The target is an Rha family transcriptional regulator from Chengkuizengella sp. 2205SS18-9.

Target sequence: MNQLVYIENNRVVTDSLTVAEVFNKAHDKVLRDIKNQMGKLEEAEEQEFNIANFGVIDYKDSRGRSQEKILLTEEAFTLIAFS

Starting antibody Fv, with each chain numbered sequentially: VH: QVQLVQSGAEVKKPGSSVKVSCKASGGIFNKYPVGWVRQAPGQGLEWVGSVLPVFGIPNYARKFQGRVTITADKSSNIAYMELTSLRFEDTAVYYCARRGSVDEDDPEGGSPDIKTVWGQGTTVTVSS VL: QSALTQPPSASGSPGQSVTISCTGTYNDVEGSDYISWYQQHAGKVPKLMIFEDSKRPSGVPDRFSGSKSGNTASLTVSGLQAEDEADYYCSSFGSGDDLRVFGGGTKLTVL

Co-folded model of the target and the binder:
Amino acid sequence: MNQLVYIENNRVVTDSLTVAEVFNKAHDKVLRDIKNQMGKLEEAEEQEFNIANFGVIDYKDSRGRSQEKILLTEEAFTLIAFS
Amino acid sequence: QVQLVQSGAEVKKPGSSVKVSCKASGGIFNKYPVGWVRQAPGQGLEWVGSVLPVFGIPNYARKFQGRVTITADKSSNIAYMELTSLRFEDTAVYYCARRGSVDEDDPEGGSPDIKTVWGQGTTVTVSS
Amino acid sequence: QSALTQPPSASGSPGQSVTISCTGTYNDVEGSDYISWYQQHAGKVPKLMIFEDSKRPSGVPDRFSGSKSGNTASLTVSGLQAEDEADYYCSSFGSGDDLRVFGGGTKLTVL
């Protein structure tokens, strides 16, 4: 998958799996990076950004196990990409 | 600590619709899915579907596809489940549920599919 | 629809151990899916007892334990007490994002 962003429910989003694929990183590392940024936003008292720009949902991985992935707005991805 | 409070009992006729609400408080609403589970009298638990409030993305169990609409109002922290074309067998207690942790790094229960917080249930009775 | 098969009932005397089984198809238990267990007392909401096959949420006594071997997950209640009398449901991840499947439930009776 070469497309970083896509339309979901009439919104432009990306997710941690797509980011991992596009940047050739392990999904666990992408998740950790995203969660670290969310933590930094909490420390900076930027909770409105956290609430509006990140969503966590389950998916079934290639082994069939439930795992989490994080959905992001373009704004949130921009923040993650420069970290 | 997240708490979920549901709307009151409903009595409906066959063929009509019902919309049950689930108001969340004491935690982050938008980020995690709100799930819906029903339980008919004397029966087991049955998954209906969910919504991820931040983006409004629903997921429905196949049995309910076409009859259920699950939505969320981010400004009021309320999730809704609407079931249409009601049948007698839709008589059940309908629960909303989600994970209870507010900590993203190591939440109790691990993944978002862990339902540690449940609403009190809404009894929907379909009767003529 | 339930792809997870549980016995409809189980029983034991106070102080004994009881094991409740949850058997799935190849794709629901053995190869892939984490299993959760929920306890439901009559007239009450379900309570999560076990997640990720064997982990306990904070506040759940360690006499509740979970395991998985092959196609079968098991909930074991040791040191059985009267308040353990309840319905128990296993649950796994379904087909598609954020979907769940429940077993048919097991009524545990304390004799």

Every structure and binding outcome here is a computed prediction, and none has been measured.

Step 1: What happens when the starting design takes heavy N30Y and F55M with light D33G and D97P?

Result: It is predicted to bind far worse, so the starting design remains the template. In the template, heavy N30 hydrogen-bonds to the backbone of target I51, and heavy F55 rests against target R11, L71 and T73. Light D33 and D97 make little contact. The mutant cannot be placed reliably on the target, which leaves the cause unclear.

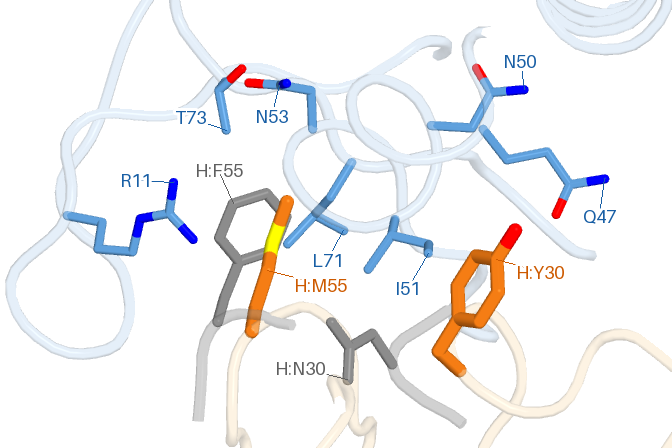
Heavy F55M and N30Y near target R11, I51, L71 and T73, with old side chains in gray, new ones in orange and target residues in blue. The close-ups each come from a single predicted structure, whose polar contacts are dashed; the text counts only contacts that most of the models share.

Step 2: How do light S32D and F93L fare?

Result: The pair is predicted to strengthen binding, and both mutations enter the template. Light D32 lies against target R65, where serine made a backbone hydrogen bond. Light L93 keeps the phenylalanine's contacts with target D58, Y59, K60 and S66 and adds a backbone hydrogen bond to K60. The smaller leucine may let its loop settle closer, while aspartate may suit the positively charged surroundings. Either could account for the gain.

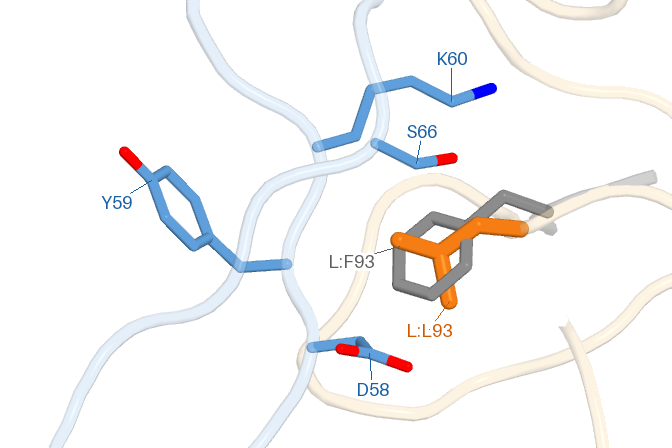
Light F93L beside target D58, Y59, K60 and S66.

Step 3: What about heavy S111A with light G94M?

Result: This design is predicted to bind about as well, and the template stays. Heavy S111 only grazes target E68, and alanine makes no lasting contact. Light M94, like the glycine, just brushes target K60, so its long side chain seems to find little to hold.

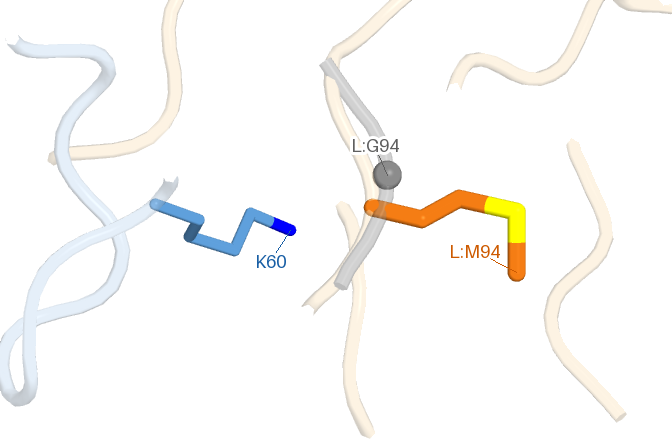
Light G94M beside target K60.

Step 4: What do light D32M and L93F do?

Result: They are predicted to weaken binding and are dropped. Light M32 scarcely reaches target R65 and gives up the negative charge beside it. Light F93 only skims target D58, K60 and S66, without the leucine's backbone hydrogen bond. The salt bridge from heavy R99 to target E68 also disappears, suggesting that the looser fit spreads beyond the light chain.

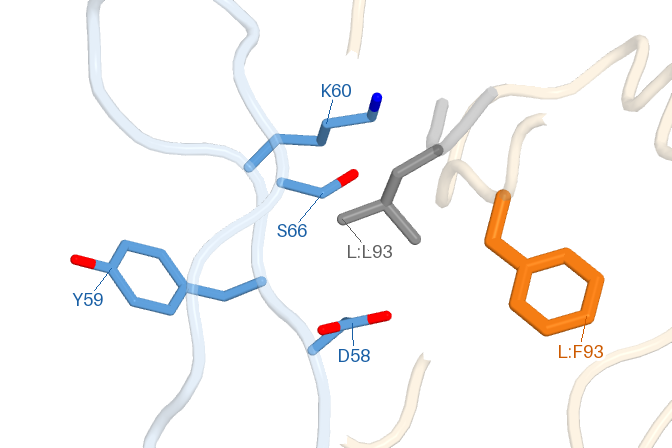
Light L93F beside target D58, Y59, K60 and S66.

Step 5: What follows from heavy V54I and G109D with light L93F and R100G?

Result: The mutant is expected to be a much weaker binder and is set aside. In the template, heavy V54 sits against target A52 and F54, light L93 lies along the target strand around Y59, and light R100 forms a salt bridge with target D58. Heavy G109 has no stable partner. Glycine cannot replace that salt bridge, and the larger side chains may crowd the interface, but there is no dependable model of the complex to check.

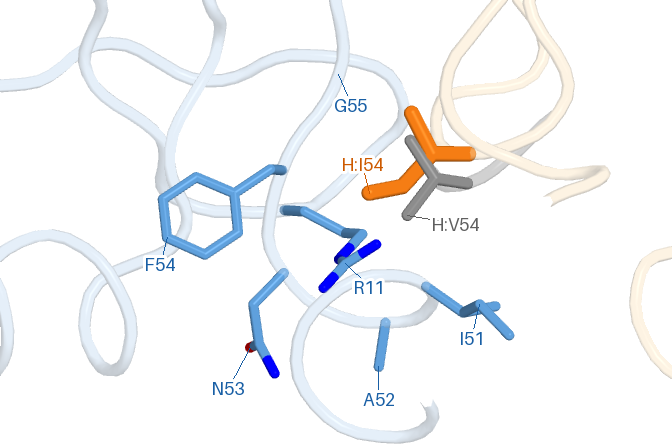
Heavy V54I near target R11, A52 and F54.

Step 6: How does the template respond to heavy I57T and S111G with light L93I and G94K?

Result: The set is predicted to weaken binding sharply and is not kept. Light I93 holds on to target D58 but loses Y59, K60 and S66. Isoleucine branches nearer the backbone than leucine, which may make it awkward here. Heavy T57 trades a faint contact with target L71 for a hydrogen bond to E8, while heavy G111 and light K94 make little or no contact.

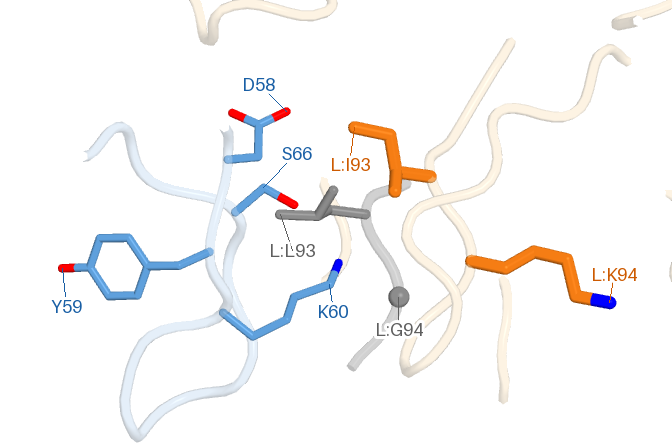
Light L93I and G94K beside target D58, Y59, K60 and S66.

Step 7: What is the effect of heavy K31S and R99L?

Result: The design is predicted to bind much worse, leaving the template unchanged. Heavy S31 loses the lysine's contact with target M38, though it adds hydrogen bonds to the target backbone at N50 and F54. Heavy L99, being uncharged, loses the salt bridge to target E68 and finds no substitute. That loss is a plausible cause, although the step does not isolate it.

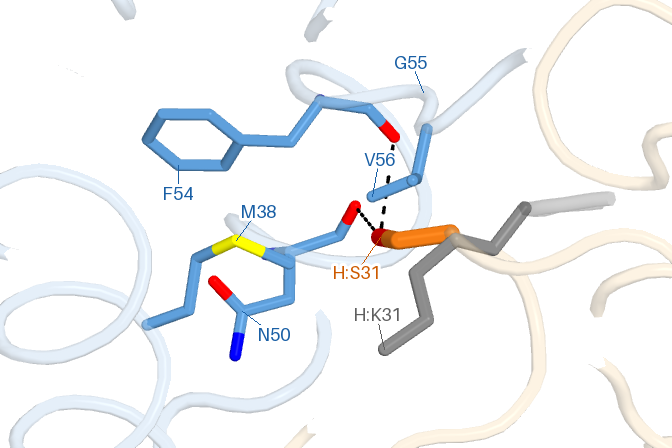
Heavy K31S near target M38, N50, F54 and V56.

Step 8: What about heavy K31I with light D98N?

Result: This one is expected to be a stronger binder and becomes the template. Heavy I31 keeps the backbone hydrogen bond with target V56, while its side chain settles against the hydrophobic target I51 and F54 instead of M38 and V56. Light N98 keeps its backbone pairing with target D58 and adds a hydrogen bond to that residue's backbone. The neutral amide also presumably relieves the repulsion between neighboring aspartates. Both changes make chemical sense, but their shares are unknown.

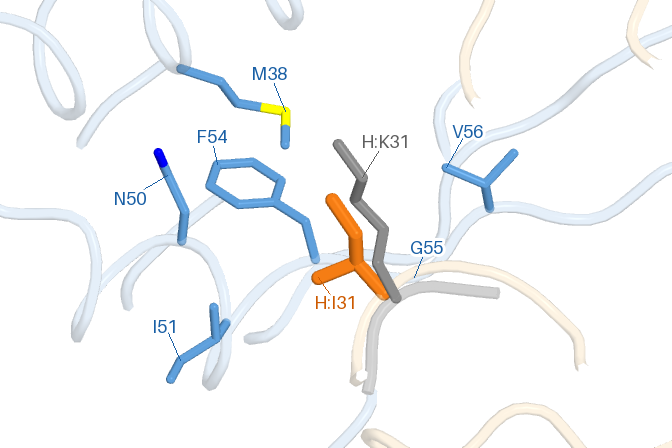
Heavy K31I near target M38, I51, F54 and V56.

Step 9: How do light D33E and L93T compare with the template?

Result: The mutant is predicted to bind worse and is discarded. Light E33 preserves the aspartate's salt bridge to target K60. Light T93 hydrogen-bonds to target S66 but no longer covers D58, Y59 or K60. A small polar side chain appears to be a poor exchange for leucine's broad contact.

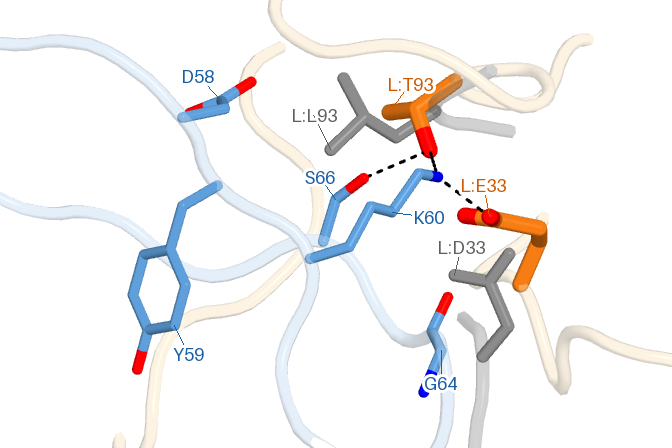
Light L93T and D33E near target D58, Y59, K60 and S66.

Step 10: What happens with heavy F55L, R99N, S101D and P112N?

Result: Together they are predicted to weaken binding greatly, and the template stands. Heavy L55 loses the ring's contacts with target V12, F54, L71 and T73, making a backbone hydrogen bond to target N9 instead. Heavy N99 loses the salt bridges to target D58 and E68. Heavy positions 101 and 112 make little contact before or after. The antibody also shifts on the target, as might be expected if hydrophobic and charged anchors go at once.

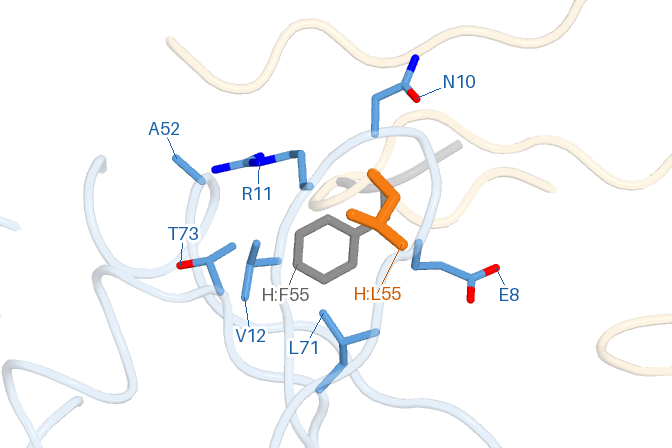
Heavy F55L near target V12, L71 and T73.

Step 11: What do light G94N and N98R bring?

Result: The design is expected to be a far weaker binder, so neither is retained. Light R98 still touches target D58, but the asparagine's hydrogen bonds and its contact with target I57 are gone. Next door, light D97 loses its salt bridge to target K69. Light N94 stays at the fringe of target K60. The bulky arginine may displace the loop, though losing a flexible glycine could also matter.

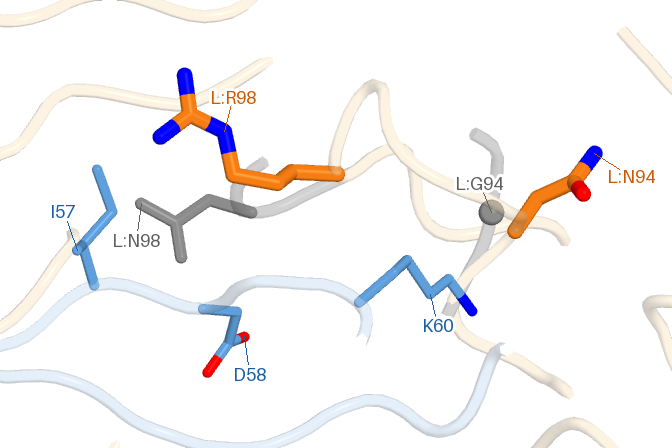
Light N98R and G94N near target I57, D58 and K60, with the old binder overlaid on the new pose.

Step 12: How about heavy N30K with light G94S?

Result: This combination is predicted to bind far worse and is dropped. Heavy K30 still leans on target I51 but lacks the asparagine's hydrogen bond to its backbone, and heavy I31 slips off the same residue. Light S94 remains peripheral. Heavy position 30 may need a short hydrogen-bond donor, with lysine too long for the job.

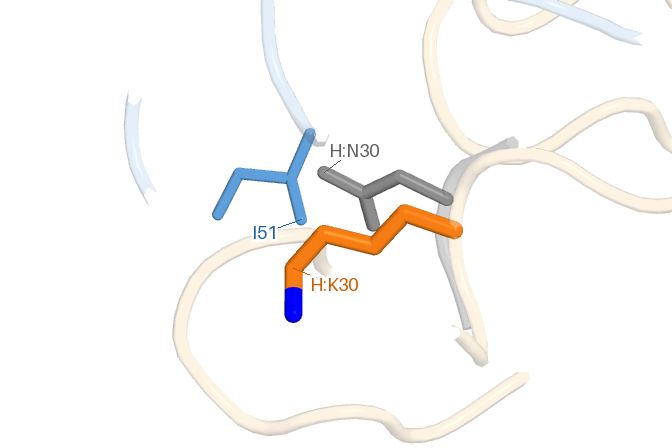
Heavy N30K beside target I51.

Step 13: What comes of heavy I31L and F55Y?

Result: They are predicted to weaken binding severely, and the template is retained. There, heavy I31 meets target I51 and F54, and heavy F55 covers the patch around target L71. The mutant has no trustworthy bound arrangement, so contacts cannot show whether the altered branching or the added hydroxyl is responsible.

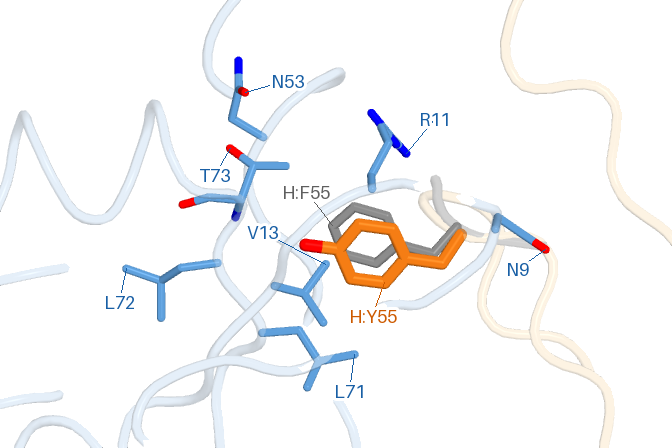
Heavy F55Y near target V13, L71 and T73.

Step 14: What happens with heavy N30S, I57F, I114Y and T116M?

Result: The design is predicted to bind better, and all four mutations join the template. Heavy S30, another short donor, keeps the hydrogen bond to the backbone of target I51. Heavy F57 rests on target L71, which isoleucine hardly reached. Elsewhere, heavy I31 gains target M38 and heavy F55 gains target V13. Heavy positions 114 and 116 have no lasting target contact in either form, so any contribution is probably indirect. Fuller hydrophobic packing may explain the gain.

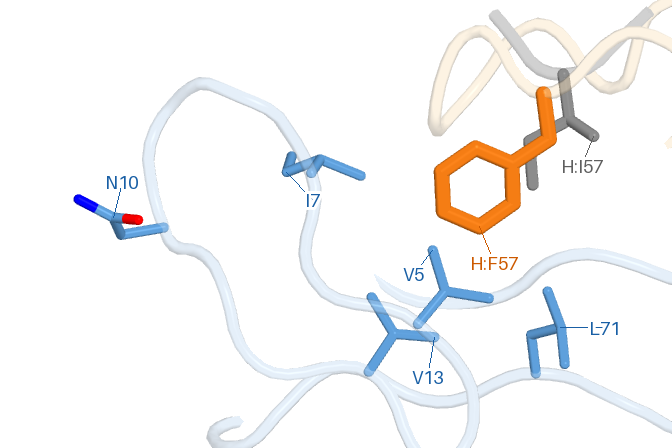
Heavy I57F near target I7, V13 and L71.

Step 15: What is the effect of heavy F57I with G110R?

Result: Predicted binding is essentially unchanged, and so is the template. Heavy I57 touches target E8 in place of L71, and heavy R110, like the glycine, only grazes target E68. Unless the arginine compensates, this suggests that the ring at heavy 57 was not the main source of the previous gain.

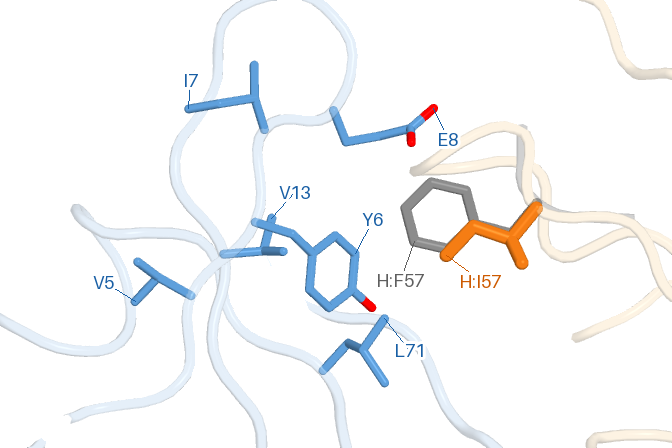
Heavy F57I near target E8, V13 and L71.

Step 16: How do heavy F55Y and F57P fare?

Result: The mutant is expected to be a much weaker binder and is not adopted. Heavy Y55 keeps target L71 but loses V13 and T73, while heavy P57 lets go of L71. Tyrosine's hydroxyl may sit badly on this largely nonpolar patch, and proline may distort the loop.

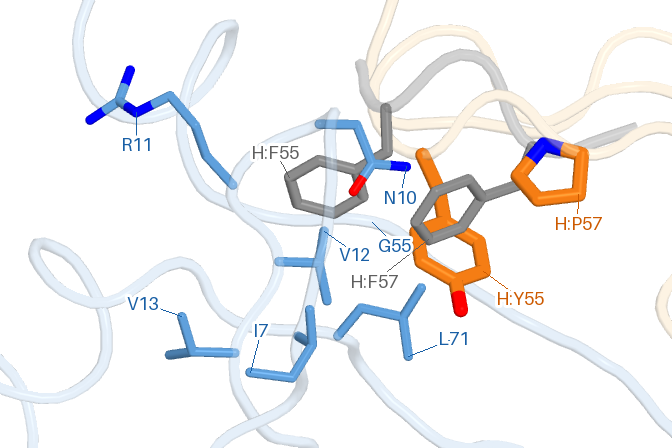
Heavy F55Y and F57P near target R11, V13 and L71.

Step 17: What about heavy S30A with L52F?

Result: This pair is predicted to bind far worse, and the template stays. Heavy A30 touches target I51 but has no hydroxyl to bond with its backbone. Heavy F52 keeps the leucine's contacts with target G55, I57 and L71 and adds V56. Yet heavy I31 loses target N50 and I51, and heavy F57 loses target L71. The missing hydrogen bond, or crowding by the ring, may outweigh the added contact.

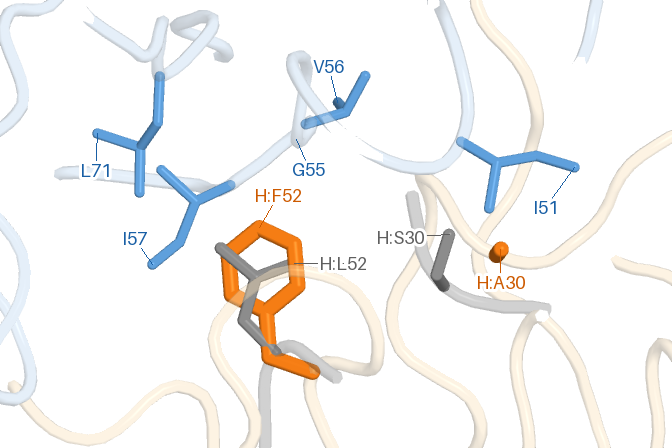
Heavy L52F and S30A near target I51, G55, V56, I57 and L71.

The best design is the template from step 14, which is predicted to bind far better than the start, with a confidently modelled interface. It carries heavy N30S, K31I, I57F, I114Y and T116M, and light S32D, F93L and D98N.

Final sequence: VH: QVQLVQSGAEVKKPGSSVKVSCKASGGIFSIYPVGWVRQAPGQGLEWVGSVLPVFGFPNYARKFQGRVTITADKSSNIAYMELTSLRFEDTAVYYCARRGSVDEDDPEGGSPDYKMVWGQGTTVTVSS VL: QSALTQPPSASGSPGQSVTISCTGTYNDVEGDDYISWYQQHAGKVPKLMIFEDSKRPSGVPDRFSGSKSGNTASLTVSGLQAEDEADYYCSSLGSGDNLRVFGGGTKLTVL

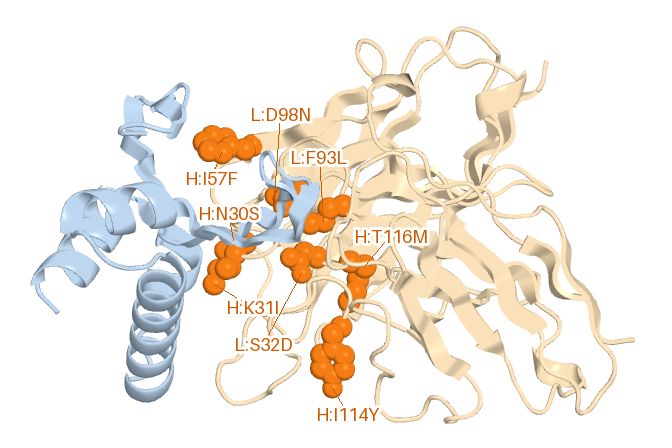
The whole final complex, with the target in pale blue, the binder in pale orange and side chains that differ from the start as orange spheres.

So what does this target want? Every step combines mutations, so preferences at single positions are inferences. On the heavy chain, the predictions favor a short donor, serine or asparagine, at 30 for the backbone of target I51, and isoleucine at 31 against target M38 and I51. They favor heavy L52 and F55 on the hydrophobic surface around target L71, with phenylalanine or isoleucine at heavy 57. Heavy R99 supplies the positive charge for target D58 and E68.

On the light chain, the predictions favor leucine at 93 along target D58 to K60, and neutral asparagine at 98 to bond with the backbone of target D58. Acidic residues at light 32, 33 and 97 complement target R65, K60 and K69.

The designs predicted to bind worse suggest what to avoid: losing the hydrogen bond at heavy 30, removing the charge at heavy 99, or adding bulk at heavy 52 or light 98. Even close relatives of heavy F55 and light L93 deserve caution, since shape appears to matter there as much as hydrophobicity.